Fitting a nanobody around a loop proline of TtcA

A proline sat at the centre of the chosen site on TtcA, the tRNA 2-thiocytidine(32) synthetase from Marinifilaceae. It lay in a loop that also carried a glutamate, a leucine and a tyrosine, and most of the remaining site was loop as well. The binder was a 117-residue nanobody, numbered here sequentially along its chain. All structures and binding effects described here were computed, and none was measured.

Target sequence: MESVKRPKTEEEKRDIFFQRKVAKRMGKAISDFELIEDGDRIMVGVSGGKDSLALLELLALRRKFKKQNFEVVAVHINVLELPYQVDRDFLDEFCRKLDVPMIYRDINVDFERPSKKPACFRCSWHRRTTLFKMTDELKCNKLALGHHMDDALETLLMNMMYQGAVCSMPAKLSMFQGNIILIRPLIYLRNEEMREYSRISNFVLEKELCPHEDVTKRKETNKLIDRLAGDDERIRTNLFRSMSNVQTEYLPIIPKKDKLQ

Starting nanobody: EVQLVESGGGLVQPGGSLRLSCAASGGTFGSRIVGWFRQAPGKEREFVAAINLKKGTTAYADSVKGRFTISADNSKNTAYLQMNSLKPEDTAVYYCAKYRRDLRKDWGQGTLVTVSS

Modelled complex:
């Protein structure tokens, strides 16, 4: 066996090391937030983008190589009448190699019904709602989504600037009286790490799920974070950590027990 | 104010082909989504195909995949639906639709396609 083994190139060694580093950082988030327990059946929402594919692969491989005994099911929600479709041949083979069931669900969204919400928000809401309903149908107790640190920071700053609220996205959220637990195992990872993981893994991507979105506000928020952090990644890490280290005594909180009664 | 005019409908035998055209007047398609829908007598209007004019991506109803091809020529402000291997079940009035930013649709008046022996 050893005599026939081809030596790995330096590029292959670097790629393997990078993938292990990503898996290790996901493992830290799983441990820190207690995201996965033995006996879990985890639905992964596969949007067709790099993050959801990376999440699916990383969870499937963790299931195989770690002591944790859990199951993974992949689900893609397709909004009918929109010209954005995932490559189902790729996804089917990808999931087959990972020994993960791949399930597709088509939904209709009545865009003719009046709404003040943008179309992209409505699409996302209907997709999310359908995923939640399917957790019961597929007997899953957890739903995993591929949001990462950059998503959390963008959402934090957008809510602070445009809603006046300190709000982002939790790594673990109990929903429907504990019937479903939402998890975000990639929350410690960066968008750039997901891009590199996708490149190394040769994913076939569909990256746009909505043709008309408020990309400019999120893009501008991303640029602002880049300007704040510069070359110092500790700034991003500290912004993220601040959400779990709130010093309420040093905030100008309006007293709730005002005599307005 | 944008008007959509479909053309190319008619009578065709099973297994035949037709090409539908949708021309926009009073405006342009721009970088929007254009789609084709159809309505058979006594049935609800159903989705057939759509194309994103900016990206060139497409989607098709399962009942027409592999038989129908949607395309567009922005320079001529026209969208097309190539329909091959037609079946009697494809008999319907075919409507072109331009999708607004909120994904509501501006409809054409329709063109009748009849697939019959």

In the starting model, the nanobody's Ile33, Ala50, Asn52 and Ala59 surrounded target Pro83, and Thr57 hydrogen-bonded to its backbone. Framework residues Phe37 and Phe47 rested against target Glu81. From CDR3, Tyr99 bonded to the Glu81 backbone, Lys105 formed salt bridges with target Glu81 and Glu112, and Leu103 lay against target Leu82, Phe111, Ala119 and Pro211. Each design was made from, and compared with, the best so far, called the parent sequence.

The first design, T57S/T58F in CDR2, was more likely to bind, by the model. Ser57 kept the hydroxyl and its bond to the target Pro83 backbone, while Phe58 only grazed the loop. Elsewhere, the backbone of nanobody Tyr60 gained a hydrogen bond to target Gln85, and nanobody Asp62 no longer sat close to the like-charged target Asp106, although the Lys105 salt bridge to Glu112 was lost. These shifts may explain the gain, which could not be assigned to either substitution. Both were carried forward.

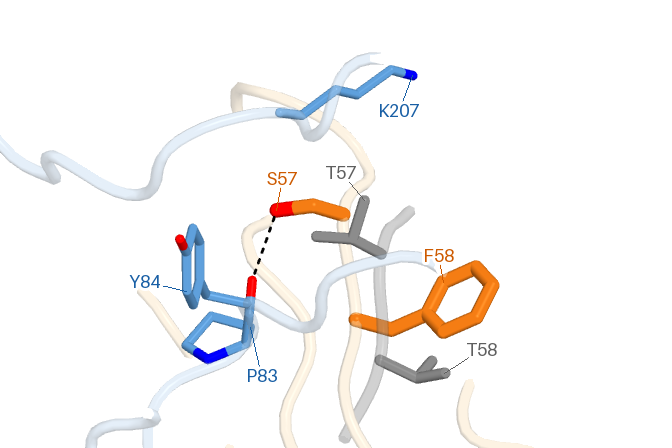
T57S/T58F beside target Pro83, Tyr84 and Lys207, with old side chains in gray, new ones in orange and target residues in blue. Here and below, any dashes link polar atoms that lie close in one sampled model; the text follows the consensus of the predictions, so the two can differ.

D102S/L103K in CDR3 made predicted binding far less likely, and the model found no reliable placement for the nanobody. Asp102 had only brushed the target, whereas Leu103 had occupied the nonpolar patch around target Leu82 and Phe111. Burying a lysine charge there would probably be costly, though losing the aspartate may also have mattered.

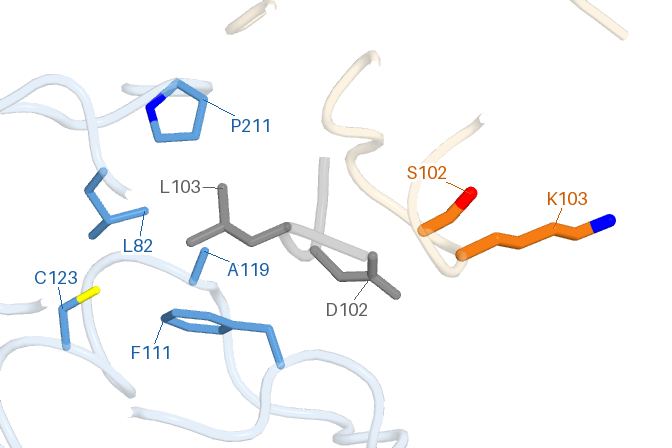
D102S/L103K laid onto the earlier design's pose, near target Leu82, Phe111, Ala119 and Pro211.

With F58T/R101E, the modelled likelihood of binding was about unchanged. Thr58 skimmed the same target residues as the phenylalanine. Arg101 had lightly touched target Ala119 and His212, and its replacement put a negative charge near target Asp214 without an evident net penalty. The parent sequence was retained.

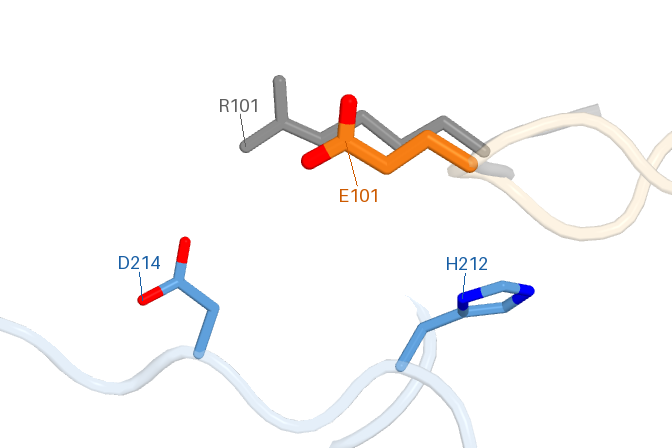
R101E near target His212 and Asp214.

The I33R/D102Y design was far less likely to bind, by the model, and had no dependable pose. In CDR1, Ile33 had bridged target Pro83 and Pro211. A long, charged arginine plausibly fitted poorly between these nonpolar rings, but the accompanying tyrosine at the lightly engaged position 102 could also have contributed.

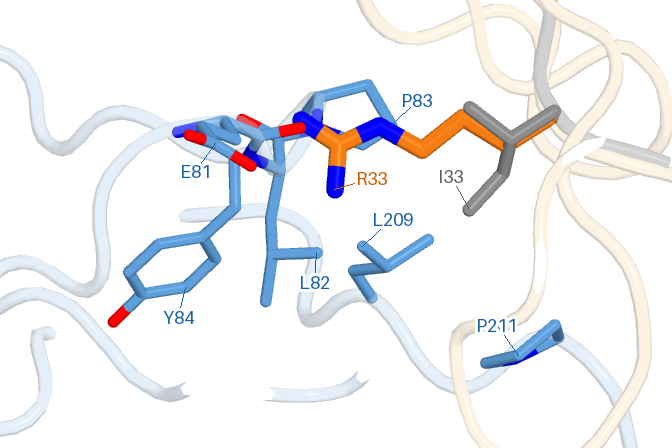
I33R laid onto the earlier design's pose, among target Pro83, Tyr84 and Pro211.

S57N/D102L also lowered the predicted chance of binding sharply. Asn57 lost the serine's bond to the target Pro83 backbone and lay against target Lys207 and Leu209 instead, while Leu102 remained at the fringe of the interface. The longer amide apparently could not stand in for a short hydroxyl. Every design that replaced Asp102 had also fared badly, so a role for that residue in shaping CDR3 remained possible.

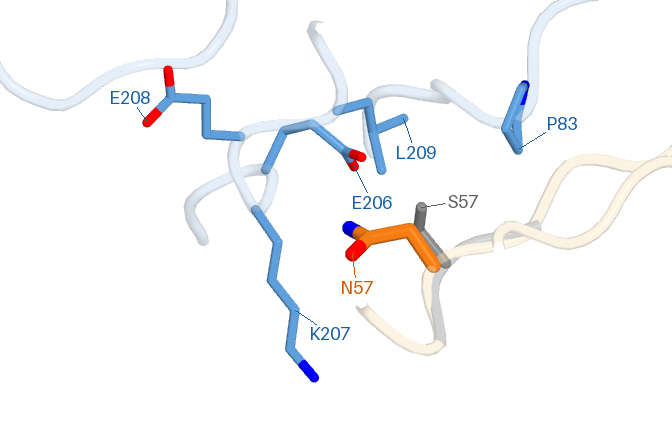
S57N with target Pro83, Lys207 and Leu209.

For N52D/R101K, the model judged binding more likely. Asn52 had simply rested on target Pro83, but Asp52 hydrogen-bonded to target Tyr84 and lay against it, a pairing that suits a carboxylate and a phenolic hydroxyl. Lys101 settled against target His212, which the arginine had only grazed. Nanobody Ile33 now reached Tyr84 too, and Arg32 contacted target Pro211 and bonded to its backbone, while the Tyr60 bond to Gln85 disappeared. Closer engagement of both target loops probably explained the gain, though the two substitutions were not separated. This design became the parent sequence.

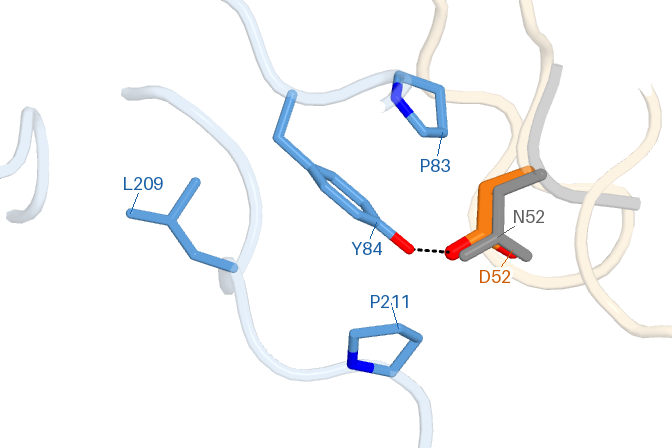
N52D among target Pro83, Tyr84, Leu209 and Pro211.

A50G/S57E left the nanobody much less likely to bind in the model. Without the alanine methyl group, position 50 scarcely met target Pro83. Glu57 lay against target Tyr84 and Lys207, but its side chain could not donate the hydrogen bond that serine had made to the Pro83 backbone. The nanobody also lost Arg32's bond to target Pro211 and Tyr99's contact with target Leu82, suggesting a wider loosening.

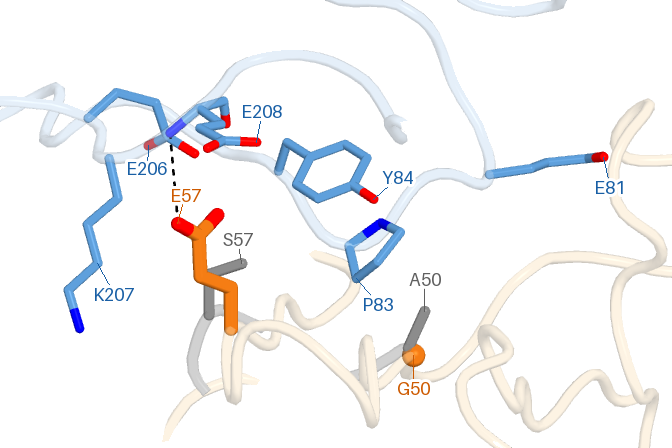
A50G/S57E near target Pro83, Tyr84 and Lys207.

After Y99F/L103F, binding was predicted to be far less likely, and no pose could be trusted. Phenylalanine at 99 lacked the hydroxyl available to bond with the target Glu81 backbone. At 103 it preserved nonpolar character, but may have been too bulky for the space leucine filled beside target Leu82, Phe111 and Ala119. Either change could have been responsible.

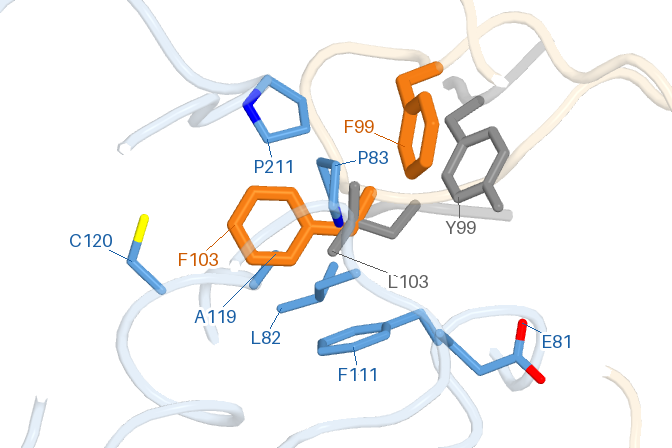
Y99F/L103F with target Glu81, Leu82, Phe111 and Ala119.

The S57N/L103I design was likewise far less likely to bind, by the model, which could not place it with confidence. Asparagine again replaced the hydroxyl that bonded to target Pro83. Isoleucine matches leucine in size but branches nearer the backbone, which might have spoiled the fit against target Leu82 and Phe111. Since S57N had already appeared in a poor design, this was weak evidence against isoleucine itself.

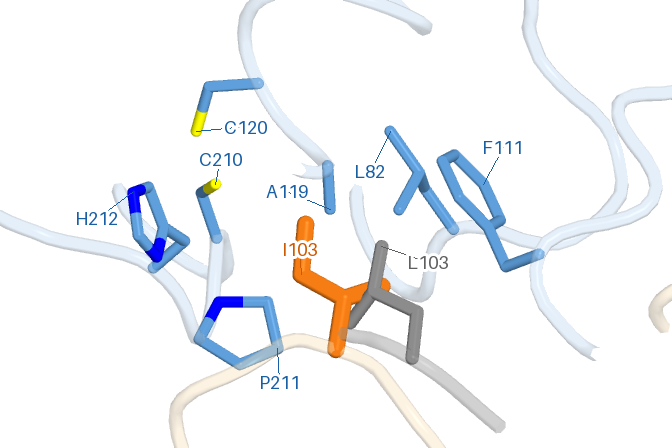
L103I near target Leu82, Phe111, Ala119 and Pro211.

F58N/R100H was about as likely to bind as the parent sequence, by the model, and was not adopted. Where Phe58 had only brushed target Pro83, Asn58 made a backbone-to-backbone hydrogen bond with it. Nanobody Ser57 gave up its own bond to Pro83 and leaned on target Tyr84, so one bond seemed to replace the other. His100 lost the arginine's faint contact with target His212 at no apparent cost.

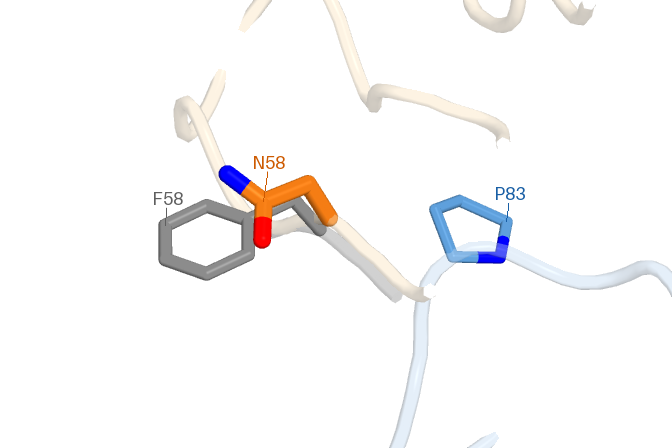
F58N beside target Pro83.

Combining F58H/K105L made binding far less likely in the prediction and left the pose unresolved. Phe58 had contributed little direct contact, and its position had tolerated other residues. Lys105, however, had formed a salt bridge with target Glu81 and a backbone hydrogen bond with target Glu112. Removing a positive charge beside these acids was the more plausible cause.

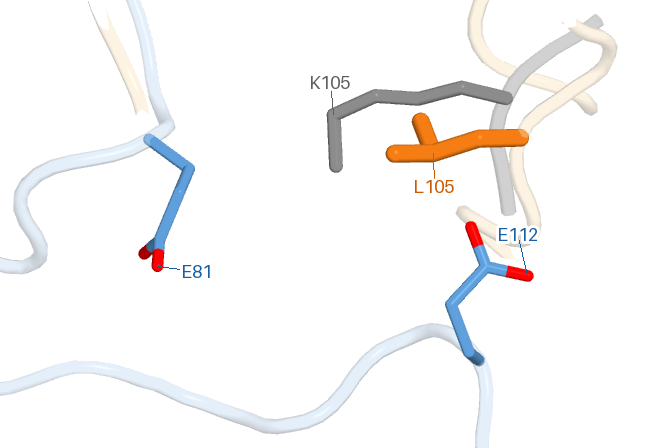
K105L near target Glu81 and Glu112.

I33F/A59Y was much less likely to bind, by the model, with no credible docking arrangement. Ile33 had fitted against target Pro83, Tyr84 and Pro211, and Ala59 against target Pro83 and Gln85. Aromatic rings in place of both compact side chains probably crowded the proline loop.

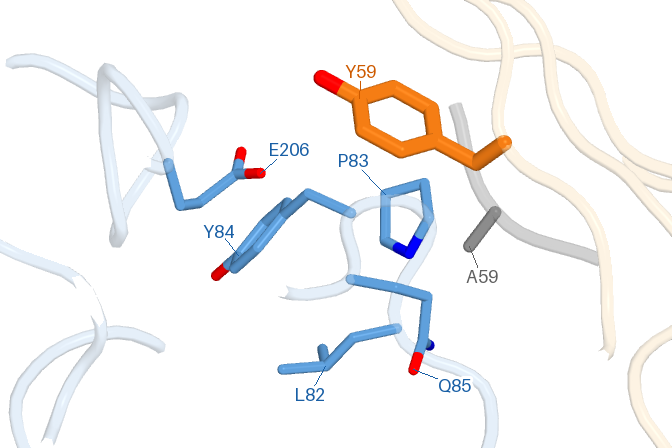
A59Y beside target Pro83, Tyr84 and Gln85.

The model rated D52F/R100K less likely to bind. Phe52 lay against target Pro83 and Leu209 but lost the aspartate's hydrogen bond to target Tyr84, and Lys100 made no lasting contact where arginine had grazed target His212. Nanobody Lys55 gained contact with Leu209, while Arg32 left Pro211 and Ile33 left Tyr84. The new nonpolar contacts apparently did not repay those losses.

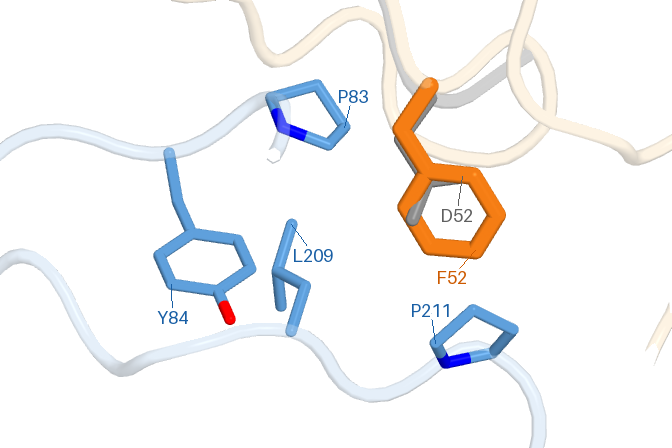
D52F among target Pro83, Tyr84 and Leu209.

R32T/F58Y changed the predicted likelihood of binding little, and the parent sequence stood. Thr32 lost the arginine's contacts with target Pro211 and His212, but nanobody Lys55 took up a bond to the Pro211 backbone. Tyr58 bonded backbone to backbone with target Pro83 as Ser57 released it and shifted onto Tyr84. Compensation at both places may have kept the outcome level.

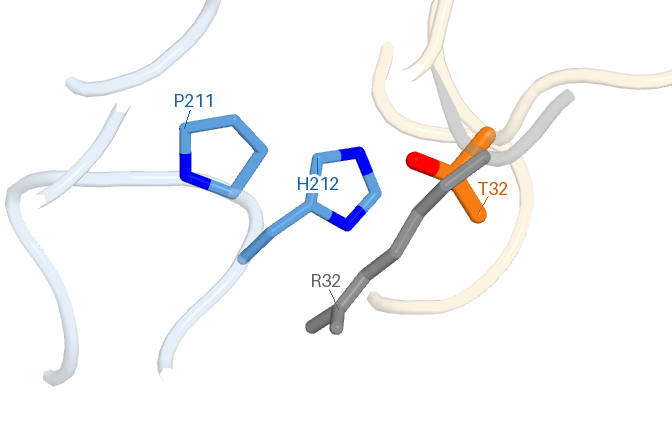
R32T near target Pro211 and His212.

With D52I/K101N, the nanobody was far less likely to bind, by the model. Asn101 still lay against target His212, as lysine had, but Ile52 exchanged the bond to target Tyr84 for contact with target Pro83 and Leu209. The Ile33 contact with Tyr84, the Arg32 packing against Pro211 and the Ser57 bond to Pro83 all went, although Lys105 regained its salt bridge to Glu112. The pattern pointed mainly to position 52.

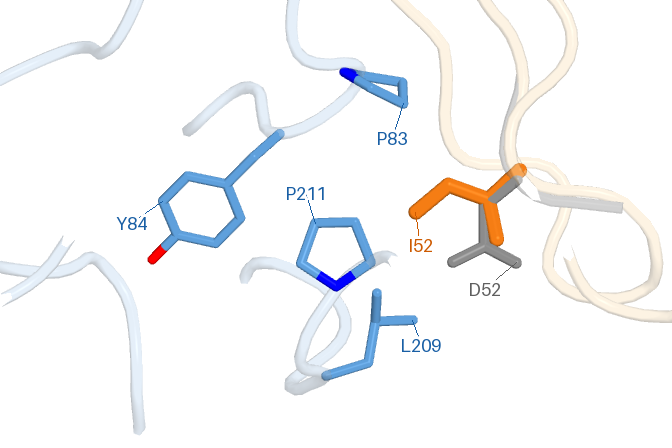
D52I among target Pro83, Tyr84 and Leu209.

D52L/Y99H greatly reduced the modelled likelihood of binding and gave no reliable pose. Leu52 could not hydrogen-bond to target Tyr84. The shorter His99 probably could not reproduce the tyrosine's bond to the target Glu81 backbone or its contact with target Leu82. The two effects could not be separated.

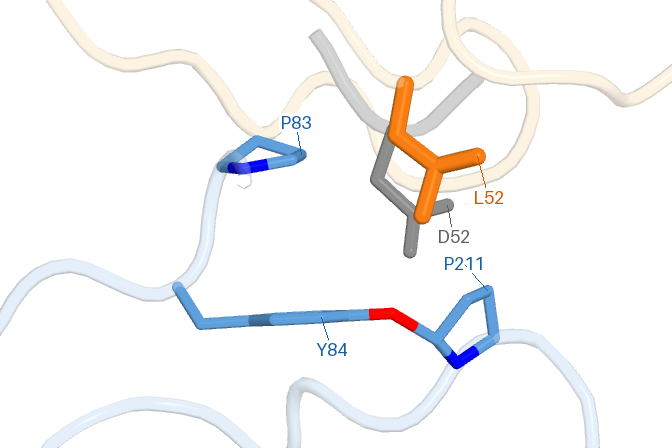
D52L near target Pro83, Tyr84 and Pro211.

The best design overall carried N52D/T57S/T58F/R101K. It was far more likely to bind than the starting nanobody, by the model, although its predicted interface was only moderately confident.

Final nanobody: EVQLVESGGGLVQPGGSLRLSCAASGGTFGSRIVGWFRQAPGKEREFVAAIDLKKGSFAYADSVKGRFTISADNSKNTAYLQMNSLKPEDTAVYYCAKYRKDLRKDWGQGTLVTVSS

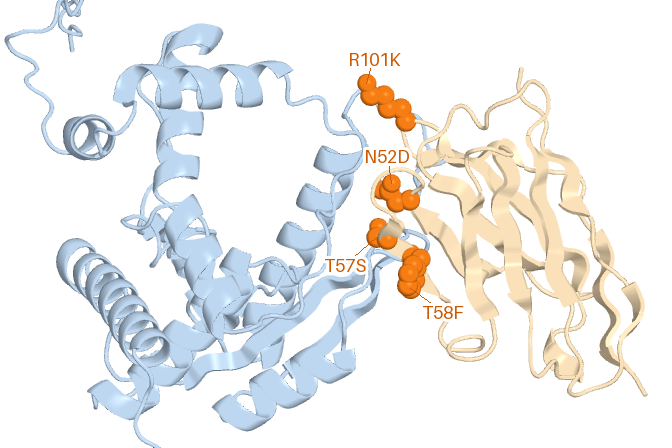
The whole final complex, with the target in pale blue, the nanobody in pale orange and side chains that differ from the start as orange spheres.

Because substitutions came in pairs, the preferences of single positions remained inferences. The predictions favored compact nonpolar residues around target Pro83, namely the nanobody's Ile33, Ala50 and Ala59, with a short hydroxyl at 57 to meet the target backbone. They favored aspartate at 52 for target Tyr84, tyrosine at 99 for the Glu81 backbone, leucine at 103 for the Leu82, Phe111 and Ala119 patch, and lysine at 105 beside Glu81 and Glu112. Nanobody Phe37 and Phe47 against Glu81, Arg104 against Glu112, and Lys55 paired with target Glu208 also supported the modelled interface, but were never varied. Positions 32, 58, 100 and 101 allowed some latitude. The predictions argued against bulky or charged residues at 33 and 103, a ring at 59, glycine at 50, longer side chains at 57, and nonpolar ones at 52 or 105, and they counselled caution in replacing Tyr99 or Asp102.